# Substitutions in a minibinder against a YgjP-like metallopeptidase

The target was the YgjP-like metallopeptidase domain-containing protein from the Parcubacteria group.

Target sequence: MNMKRRKRFCNSYKELAINFADNRIKYFNSFYNFKINRIAIKNTSTRWGSCSSKKNLNFNYKIIFLKPKLADYLIVHELCHLGELNHSKRFWALVKQTIPDYGIINKELRRIPVKNV

Starting binder sequence: NDDDDEEQPPENRMSEAQFDAIHKKLLTVIAILQDANDAKGTKPANEAWDIAVKAAKAIEKNNKRKFKRLLKQLKAAGVPALNKEIAEMEAL

In silico complex, binder last:
Amino acid sequence: MNMKRRKRFCNSYKELAINFADNRIKYFNSFYNFKINRIAIKNTSTRWGSCSSKKNLNFNYKIIFLKPKLADYLIVHELCHLGELNHSKRFWALVKQTIPDYGIINKELRRIPVKNV
Amino acid sequence: NDDDDEEQPPENRMSEAQFDAIHKKLLTVIAILQDANDAKGTKPANEAWDIAVKAAKAIEKNNKRKFKRLLKQLKAAGVPALNKEIAEMEAL
């Protein structure tokens, strides 16, 4: 694939990813009511998402290539970091409120590195 | 491993015009499926989503035969909202 085709492909999917992330965060945050500063889409080789201390949520654009339940789990995972930064029991209790089967989903996602998508 | 990373032979490549048209229609398909999915998802919409993502990867890798097989599977998933886009892609 030439460089122009690859760049068009990536840029087009970033627009879908921000729309997806905005819609799913609105849905899930109706249960949590966390304050969010900014939502951004990234293209990194290593991370699916992150949450900064400034309440910025970042997601890899490739989330739209995951099964919807995996993508939703990633959304909720980063959203719940607004309530608990560590992966404590309290963090997982927050996740469980909207993703009760998170343990199975998390295991599946660990087998899917970003660079392989 | 990613079997789609291999360069396709010329007869299995899409033209730039085919790629651009199909890519636009797959973006529309994915957007429709994003709107159709709820937190629980429906079985046909989840199946269609998985197939559409694989089809997007097939066109990224310029694998025309794999794309056409996935398009048949997408049609078989039976999501009526996709019928227009699928028919238009079949014509390309």

All structures and outcomes here were computed by a predictive model, and none was confirmed by experiment.

## 1. Ser15 to Tyr

Changing binder Ser15 to Tyr left computed binding about the same. This loop serine had only grazed target Arg5, and the tyrosine found no lasting partner. Elsewhere, binder His23 and Glu60 gained hydrogen bonds to target Tyr13, while contacts with target Arg5 and Phe9 were lost. The starting design remained the running best.

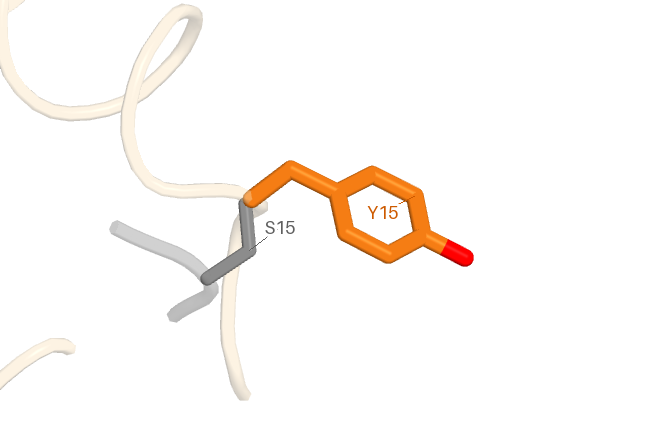
Binder Ser15 to Tyr, with the old side chain gray and the new one orange; target residues, blue in close-ups, are too distant to appear here. In every panel, a dashed line is a polar contact in that particular model; some don't hold up in repeat predictions, and the text doesn't count them.

## 2. Phe19 to Trp and Glu60 to Trp

Binder Phe19 to Trp with Glu60 to Trp was computed to be unfavorable, and the pair was dropped. Phe19 in helix 1 had rested against target Arg5 and Phe9, while Glu60 in helix 2 had touched target Met1 and Phe9 and formed a salt bridge with Arg6. The variant could not be placed reliably on the target, so crowding by a bulky indole ring was only a possible explanation.

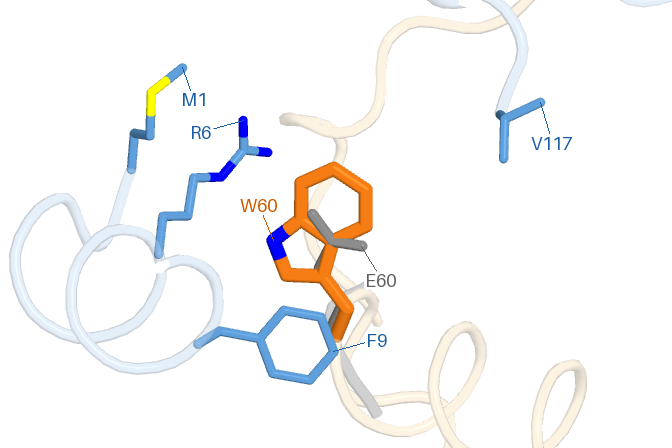
Binder Glu60 to Trp, with target Met1, Arg6, Phe9 and Val117.

## 3. Trp49 to Phe and Lys57 to Arg

With Trp49 to Phe and Lys57 to Arg in binder helix 2, computed binding went up. The tryptophan had contacted target Ile64, Lys67 and Pro68 and hydrogen-bonded to the backbone of Leu66. Phenylalanine gave up that bond and lay along target Phe65, Leu66, Lys67 and Pro68, while position 57 stayed in only marginal contact. The smaller ring may have fitted this stretch better, though neither substitution was tested alone. Both entered the running best.

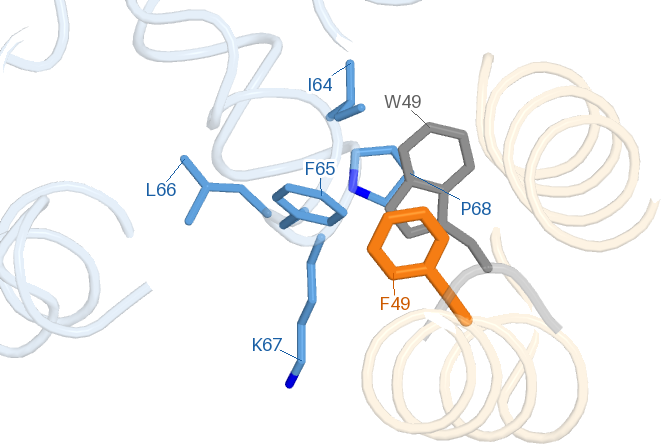
Binder Trp49 to Phe, beside target Ile64 through Pro68.

## 4. Leu27 to Asp and Val53 to Ile

Combining binder Leu27 to Asp with Val53 to Ile was expected to reduce affinity greatly, and neither was kept. Leu27 in helix 1 had sat against target Ser12 and Tyr13, and Val53 in helix 2 against target Phe65. No dependable arrangement of the complex emerged. The cost of burying a carboxylate in place of leucine was a plausible cause, but the larger isoleucine could also have contributed.

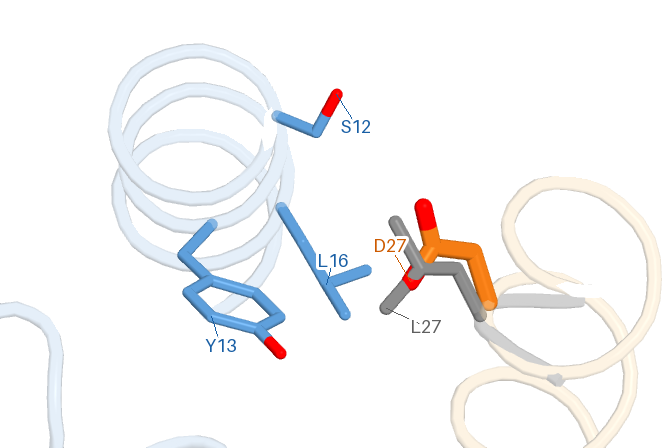
Binder Leu27 to Asp, overlaid on the earlier design's pose, with target Ser12, Tyr13 and Leu16.

## 5. Ile30 to Thr and Glu60 to Asp

Computed binding went down with binder Ile30 to Thr and Glu60 to Asp. In helix 1, isoleucine had leaned on target Leu16, whereas threonine only brushed target Tyr13 and Ile64. Asp60 stayed against target Phe9 and formed a salt bridge with Arg6, but binder Asn37 and Phe49 both lost target Pro68. Poorer nonpolar packing may have outweighed the new ion pair. The running best was unchanged.

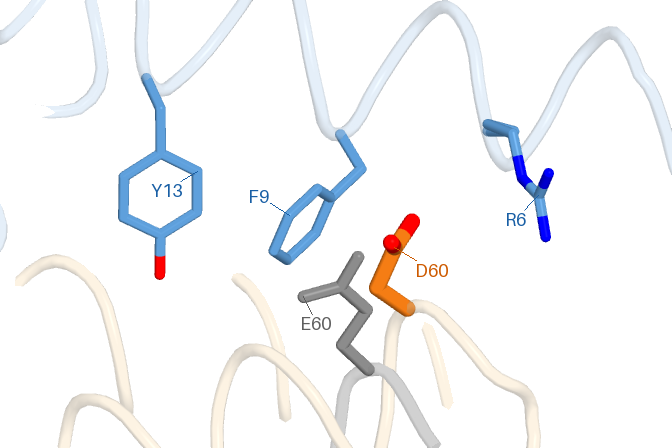
Binder Glu60 to Asp, with target Arg6, Phe9 and Tyr13.

## 6. Asp38 to Ile

Asp38 to Ile, in binder helix 1, was computed to be strongly favorable and joined the running best. The aspartate had made a salt bridge with target Arg24, whereas isoleucine nestled against target Phe20, Arg24 and Pro68. Target Lys67 also gained a hydrogen bond from binder Asn46 and a salt bridge from binder Asp50. An aromatic ring, a proline and the carbon stem of an arginine offer a largely nonpolar surface, which probably suited a branched hydrocarbon better than a charge.

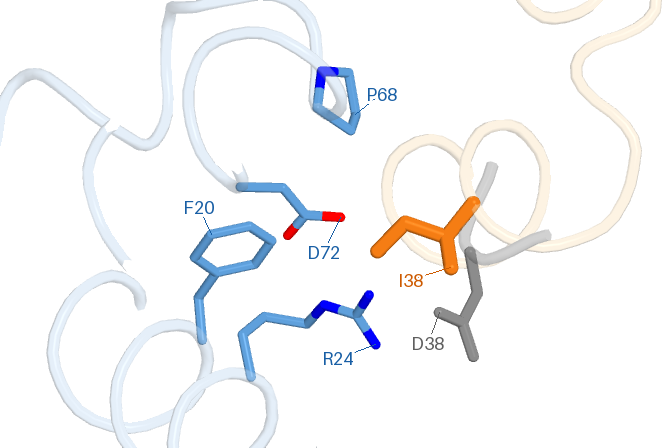
Binder Asp38 to Ile, among target Phe20, Arg24, Pro68 and Asp72.

## 7. Glu60 to Ala

Trimming binder Glu60 to Ala was expected to reduce affinity, so glutamate stayed. Alanine still touched target Met1 and Phe9, but binder Arg57 lost its contact with target Phe65 and its hydrogen bond to the backbone of target Val117. Binder His23 gained a hydrogen bond to target Ser12. The longer side chain at position 60 may have helped seat this part of helix 2.

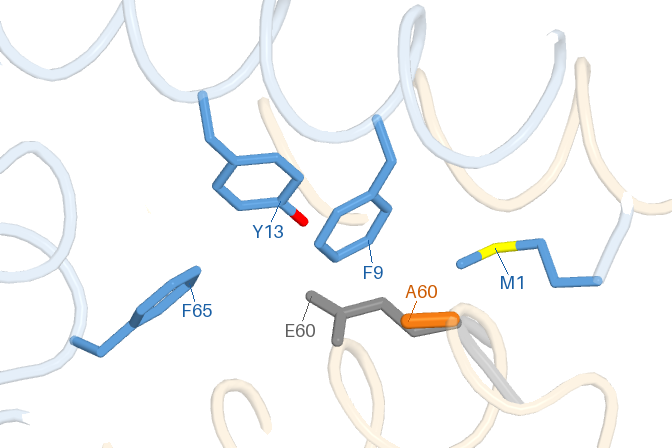
Binder Glu60 to Ala, with target Met1, Phe9, Tyr13 and Phe65.

## 8. Asp50 to Gln and Glu60 to Val

With Asp50 to Gln and Glu60 to Val in binder helix 2, computed binding went down sharply. The salt bridge to target Lys67 gave way to a glancing contact, and Val60 kept target Phe9 but not Met1. Binder Asn46 also lost its hydrogen bond to that lysine, and binder Gln34 and Ile38 came off target Pro68. Removing two negative charges facing a basic target may have been costly, although their shares could not be separated. The variant was set aside.

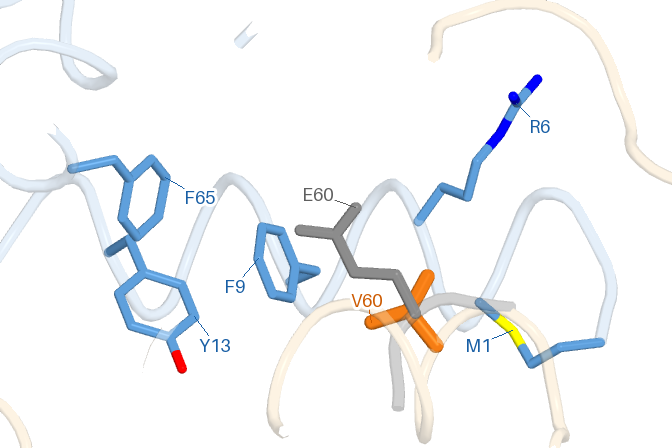
Binder Glu60 to Val, with target Met1, Arg6, Phe9, Tyr13 and Phe65.

## 9. Ile30 to Thr and Asp50 to Leu

Binder Ile30 to Thr with Asp50 to Leu was computed to be highly unfavorable and was not carried forward. Position 30 shifted from target Leu16 to Tyr13, and Leu50, unable to pair with target Lys67, only skimmed target Phe65. Binder Gln34, Ile38 and Asn46 lost the same contacts as in variant 8. Both variants neutralized position 50, suggesting a role for its charge, but the threonine was also suspect after variant 5.

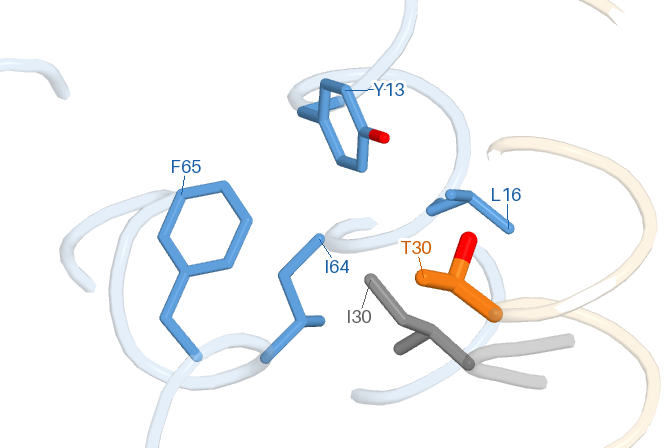
Binder Ile30 to Thr, with target Tyr13, Leu16, Ile64 and Phe65.

## 10. Gln34 to Met

The single substitution Gln34 to Met, in binder helix 1, was expected to reduce affinity substantially. Glutamine had lain against target Phe20 and Pro68; methionine kept the former but exchanged the proline for target Ile64. Binder Ile30 lost target Leu16, and binder Asn46 lost its hydrogen bond to target Lys67. The more hydrophobic side chain seemed to settle differently and disturb its neighbors. Glutamine was retained.

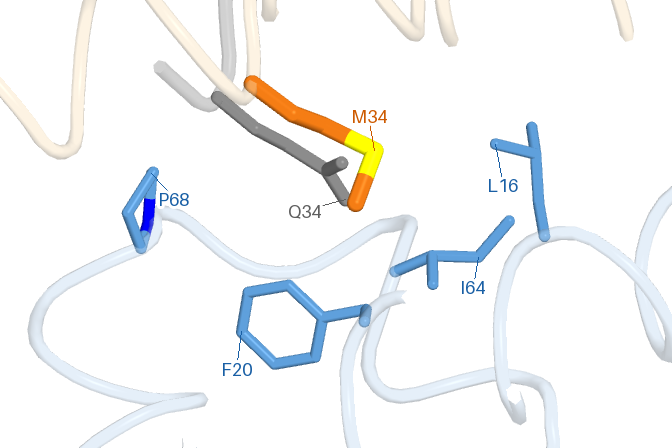
Binder Gln34 to Met, with target Leu16, Phe20, Ile64 and Pro68.

## 11. Ala17 to Lys

Binder Ala17 to Lys was computed to be neutral. Neither side chain at this helix 1 position made a persistent contact with the target, so the added positive charge probably sat in solvent. The running best kept alanine.

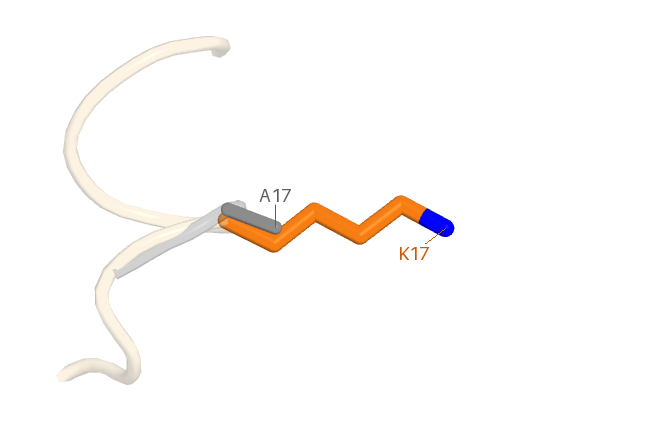
Binder Ala17 to Lys, with no target residue near enough to draw.

## 12. Asn37 to Leu

Changing Asn37 to Leu in binder helix 1 was expected to enhance affinity, and the variant became the running best. Both side chains rested on target Pro68, while binder Phe49 lost its contact with that residue. A proline ring offers no hydrogen-bond donor to an amide, so leucine was plausibly a better chemical match for the same partner.

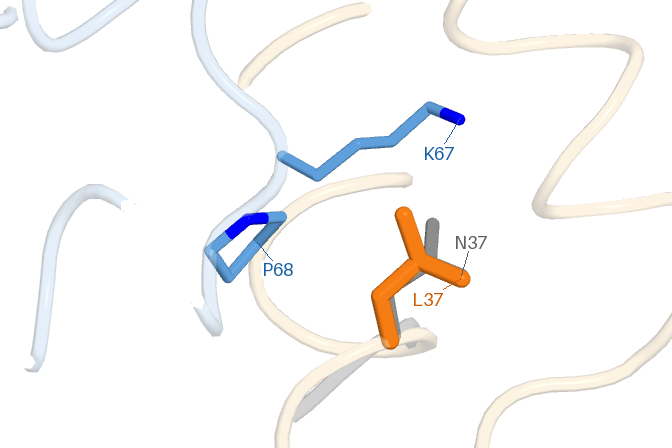
Binder Asn37 to Leu, beside target Lys67 and Pro68.

## 13. Glu88 to Lys

Computed binding held about level after binder Glu88 to Lys. This helix 4 position had no sustained contact with the target before or after, which likely explained why even a charge reversal mattered little. The substitution was not adopted.

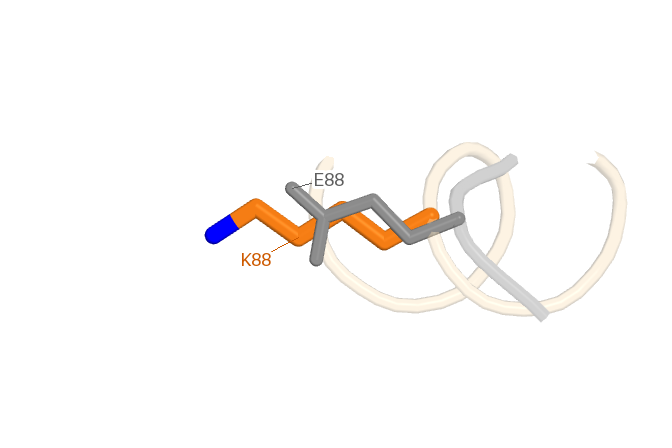
Binder Glu88 to Lys, with no target residue within drawing distance.

## 14. Phe19 to Trp

On its own, binder Phe19 to Trp was expected to leave affinity about the same, and it was not kept. Phenylalanine had touched only target Phe9 in the running best, and tryptophan reached target Arg5 and Arg8 as well, without evident benefit. This tolerance pointed to Glu60 to Trp as the likelier problem in variant 2, although the surrounding design had since changed.

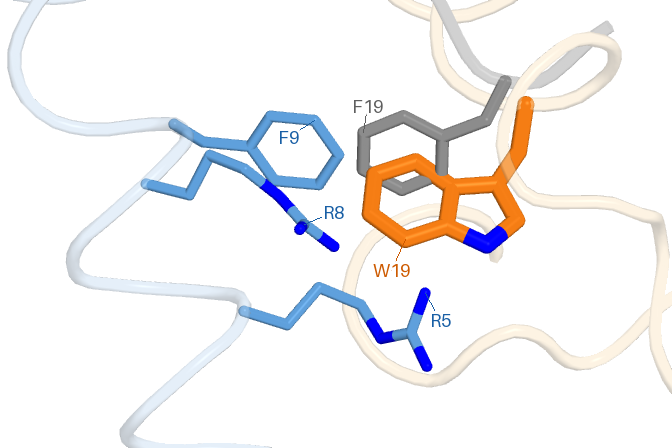
Binder Phe19 to Trp, with target Arg5, Arg8 and Phe9.

## 15. Phe19 to Leu and Ala56 to Leu

Binder Phe19 to Leu together with Ala56 to Leu was computed to be favorable, and both passed into the running best. Position 19 moved from target Phe9 to Arg5. In helix 2, Ala56 had scarcely reached target Tyr13, whereas leucine pressed against target Tyr13 and Phe65. Binder Asn46 lost its packing against target Lys67 but kept the hydrogen bond. Filling space beside two aromatic rings was a reasonable explanation, though no variant isolated either leucine.

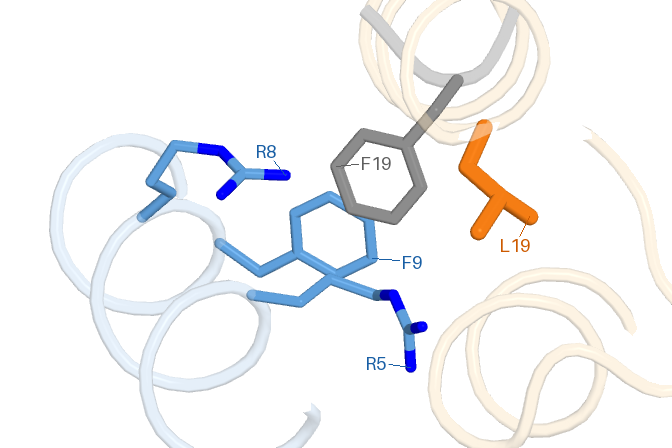
Binder Phe19 to Leu, with target Arg5, Arg8 and Phe9.

## 16. Asp20 to Trp

Asp20 to Trp, in binder helix 1, made little difference to computed binding. A salt bridge with target Arg8 was replaced by packing against target Arg8, Phe9 and Ser12. Binder Glu16 also lost its bridge to that arginine, and binder His23 switched its hydrogen bond from target Tyr13 to Ser12. The added packing may have roughly offset the lost ion pairs. Aspartate stayed.

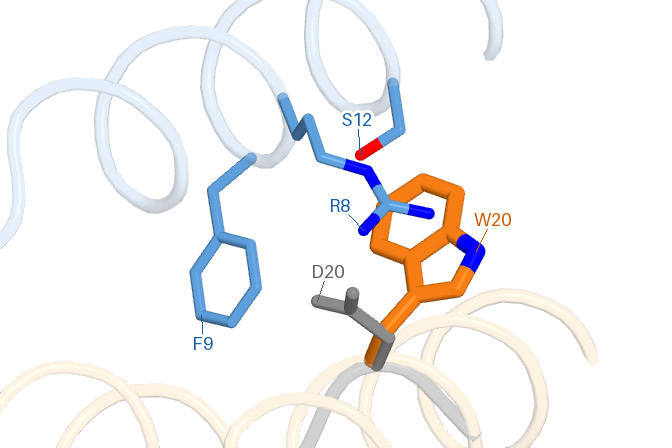
Binder Asp20 to Trp, with target Arg8, Phe9 and Ser12.

## 17. Asp50 to Glu

Lengthening binder Asp50 to Glu was computed to be neutral, and the running best stood. Glutamate lost the salt bridge with target Lys67 and found no other stable partner. Binder Asn46 lost its hydrogen bond to that lysine and binder Leu27 left target Leu16, while binder Phe49 regained target Pro68. The direct bridge therefore appeared dispensable here, though a negative charge nearby may still have helped.

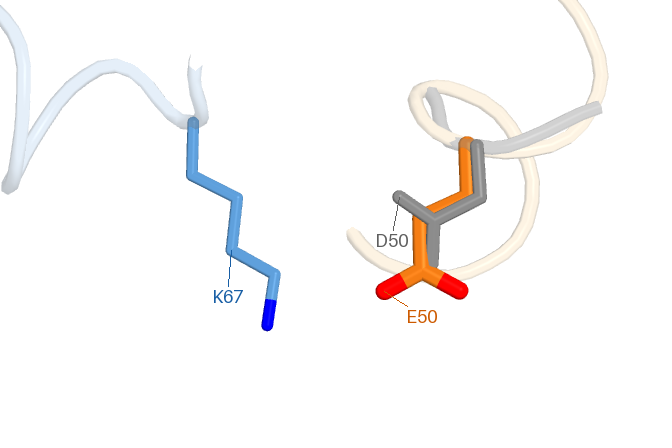
Binder Asp50 to Glu, beside target Lys67.

## 18. Ile38 to Asp and Arg57 to Leu

Computed binding went down with binder Ile38 to Asp and Arg57 to Leu, and neither was retained. Aspartate recovered the salt bridge with target Arg24 but gave up Pro68. Arg57 had lain against target Phe65, whereas leucine only grazed target Arg6. Binder Phe49 regained the proline, and binder Asn46 lost its hydrogen bond to target Lys67. The result agreed with the nonpolar preference seen in variant 6, although position 57 may have shared the cost.

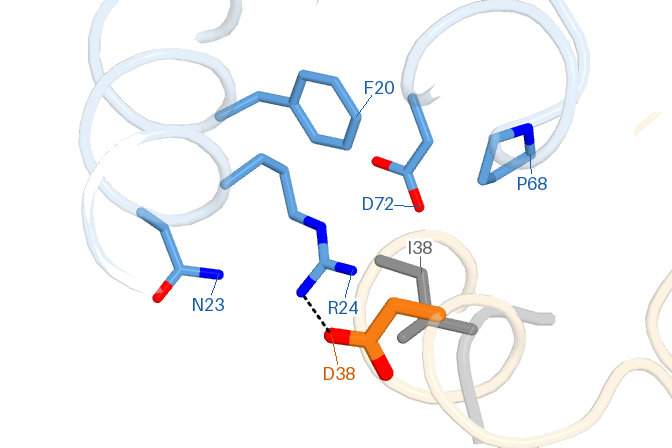
Binder Ile38 to Asp, with target Phe20, Asn23, Arg24, Pro68 and Asp72.

## 19. Phe49 to Asn and Glu60 to Asp

Binder Phe49 to Asn with Glu60 to Asp was expected to reduce affinity severely, and the pair was discarded. Phenylalanine had covered target Phe65, Leu66 and Lys67, while asparagine made only faint contact with Leu66 and Pro68. Glu60 had met target Phe9 and Tyr13, hydrogen-bonded to the tyrosine and made a backbone hydrogen bond with target Arg5; aspartate hardly reached any of them. Binder Gln34 and Ile38 also lost target Pro68, and binder Asn46 its bond to target Lys67. Shortening both side chains probably loosened helix 2 at two separate points.

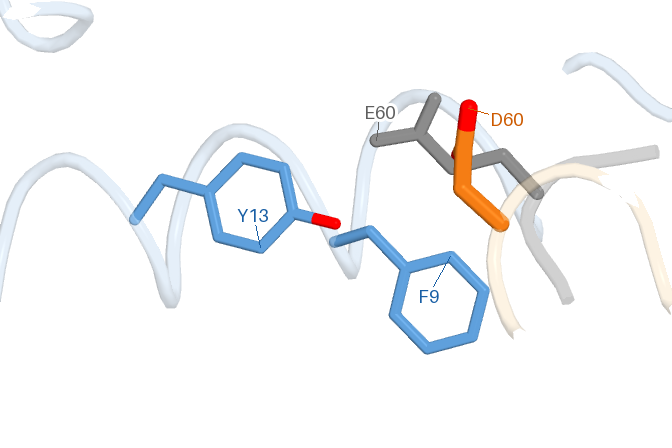
Binder Glu60 to Asp, with target Phe9 and Tyr13.

## The final design and what the predictions favored

The overall best was variant 15, with computed binding far above that of the start. It carried Phe19 to Leu, Asn37 to Leu, Asp38 to Ile, Trp49 to Phe, Ala56 to Leu and Lys57 to Arg, and its interface was predicted with confidence.

Final binder sequence: NDDDDEEQPPENRMSEAQLDAIHKKLLTVIAILQDALIAKGTKPANEAFDIAVKALRAIEKNNKRKFKRLLKQLKAAGVPALNKEIAEMEAL

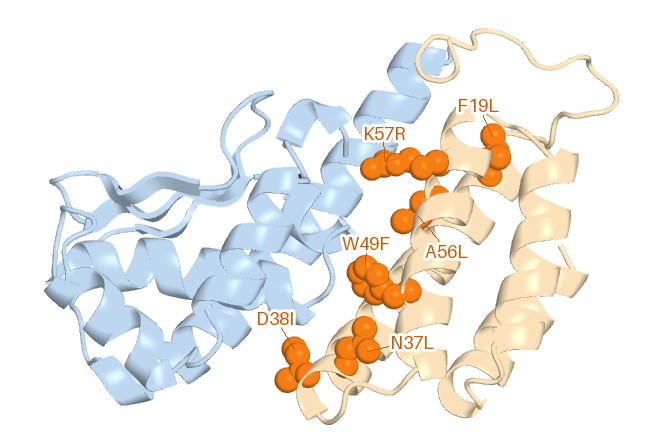
The final complex, with the target pale blue, the binder pale orange and the side chains that differ from the start as orange spheres.

The predictions favored a mostly nonpolar face across binder helices 1 and 2. The clearest evidence, from single substitutions, was for aliphatic side chains at positions 37 and 38: leucine against target Pro68, and isoleucine against target Arg24 and Pro68. Binder Leu27 and Ile30 covered the target helix around Tyr13 and Leu16, while binder Phe49, Val53, Leu56 and Arg57 gathered around target Phe65. Support for these residues came only from paired substitutions.

Polar side chains were favored at particular sites. Binder position 34 did far better with glutamine than methionine, and position 60, beside target Phe9 and Tyr13, did best with glutamate, although only alanine was compared in isolation. Position 50, near target Lys67, accepted either acid. Binder His23 hydrogen-bonded to target Tyr13, and binder Glu16 paired with target Arg5 and Arg8, but neither was varied. Binder positions 19 and 20 tolerated tryptophan without gain, and substitutions at 15, 17 and 88 had little effect.

The predictions argued against aspartate at binder position 38, methionine at 34 and alanine at 60. With less certainty about individual causes, they also disfavored charged or small polar residues at 27, 30 and 49, and loss of the negative charge at 50.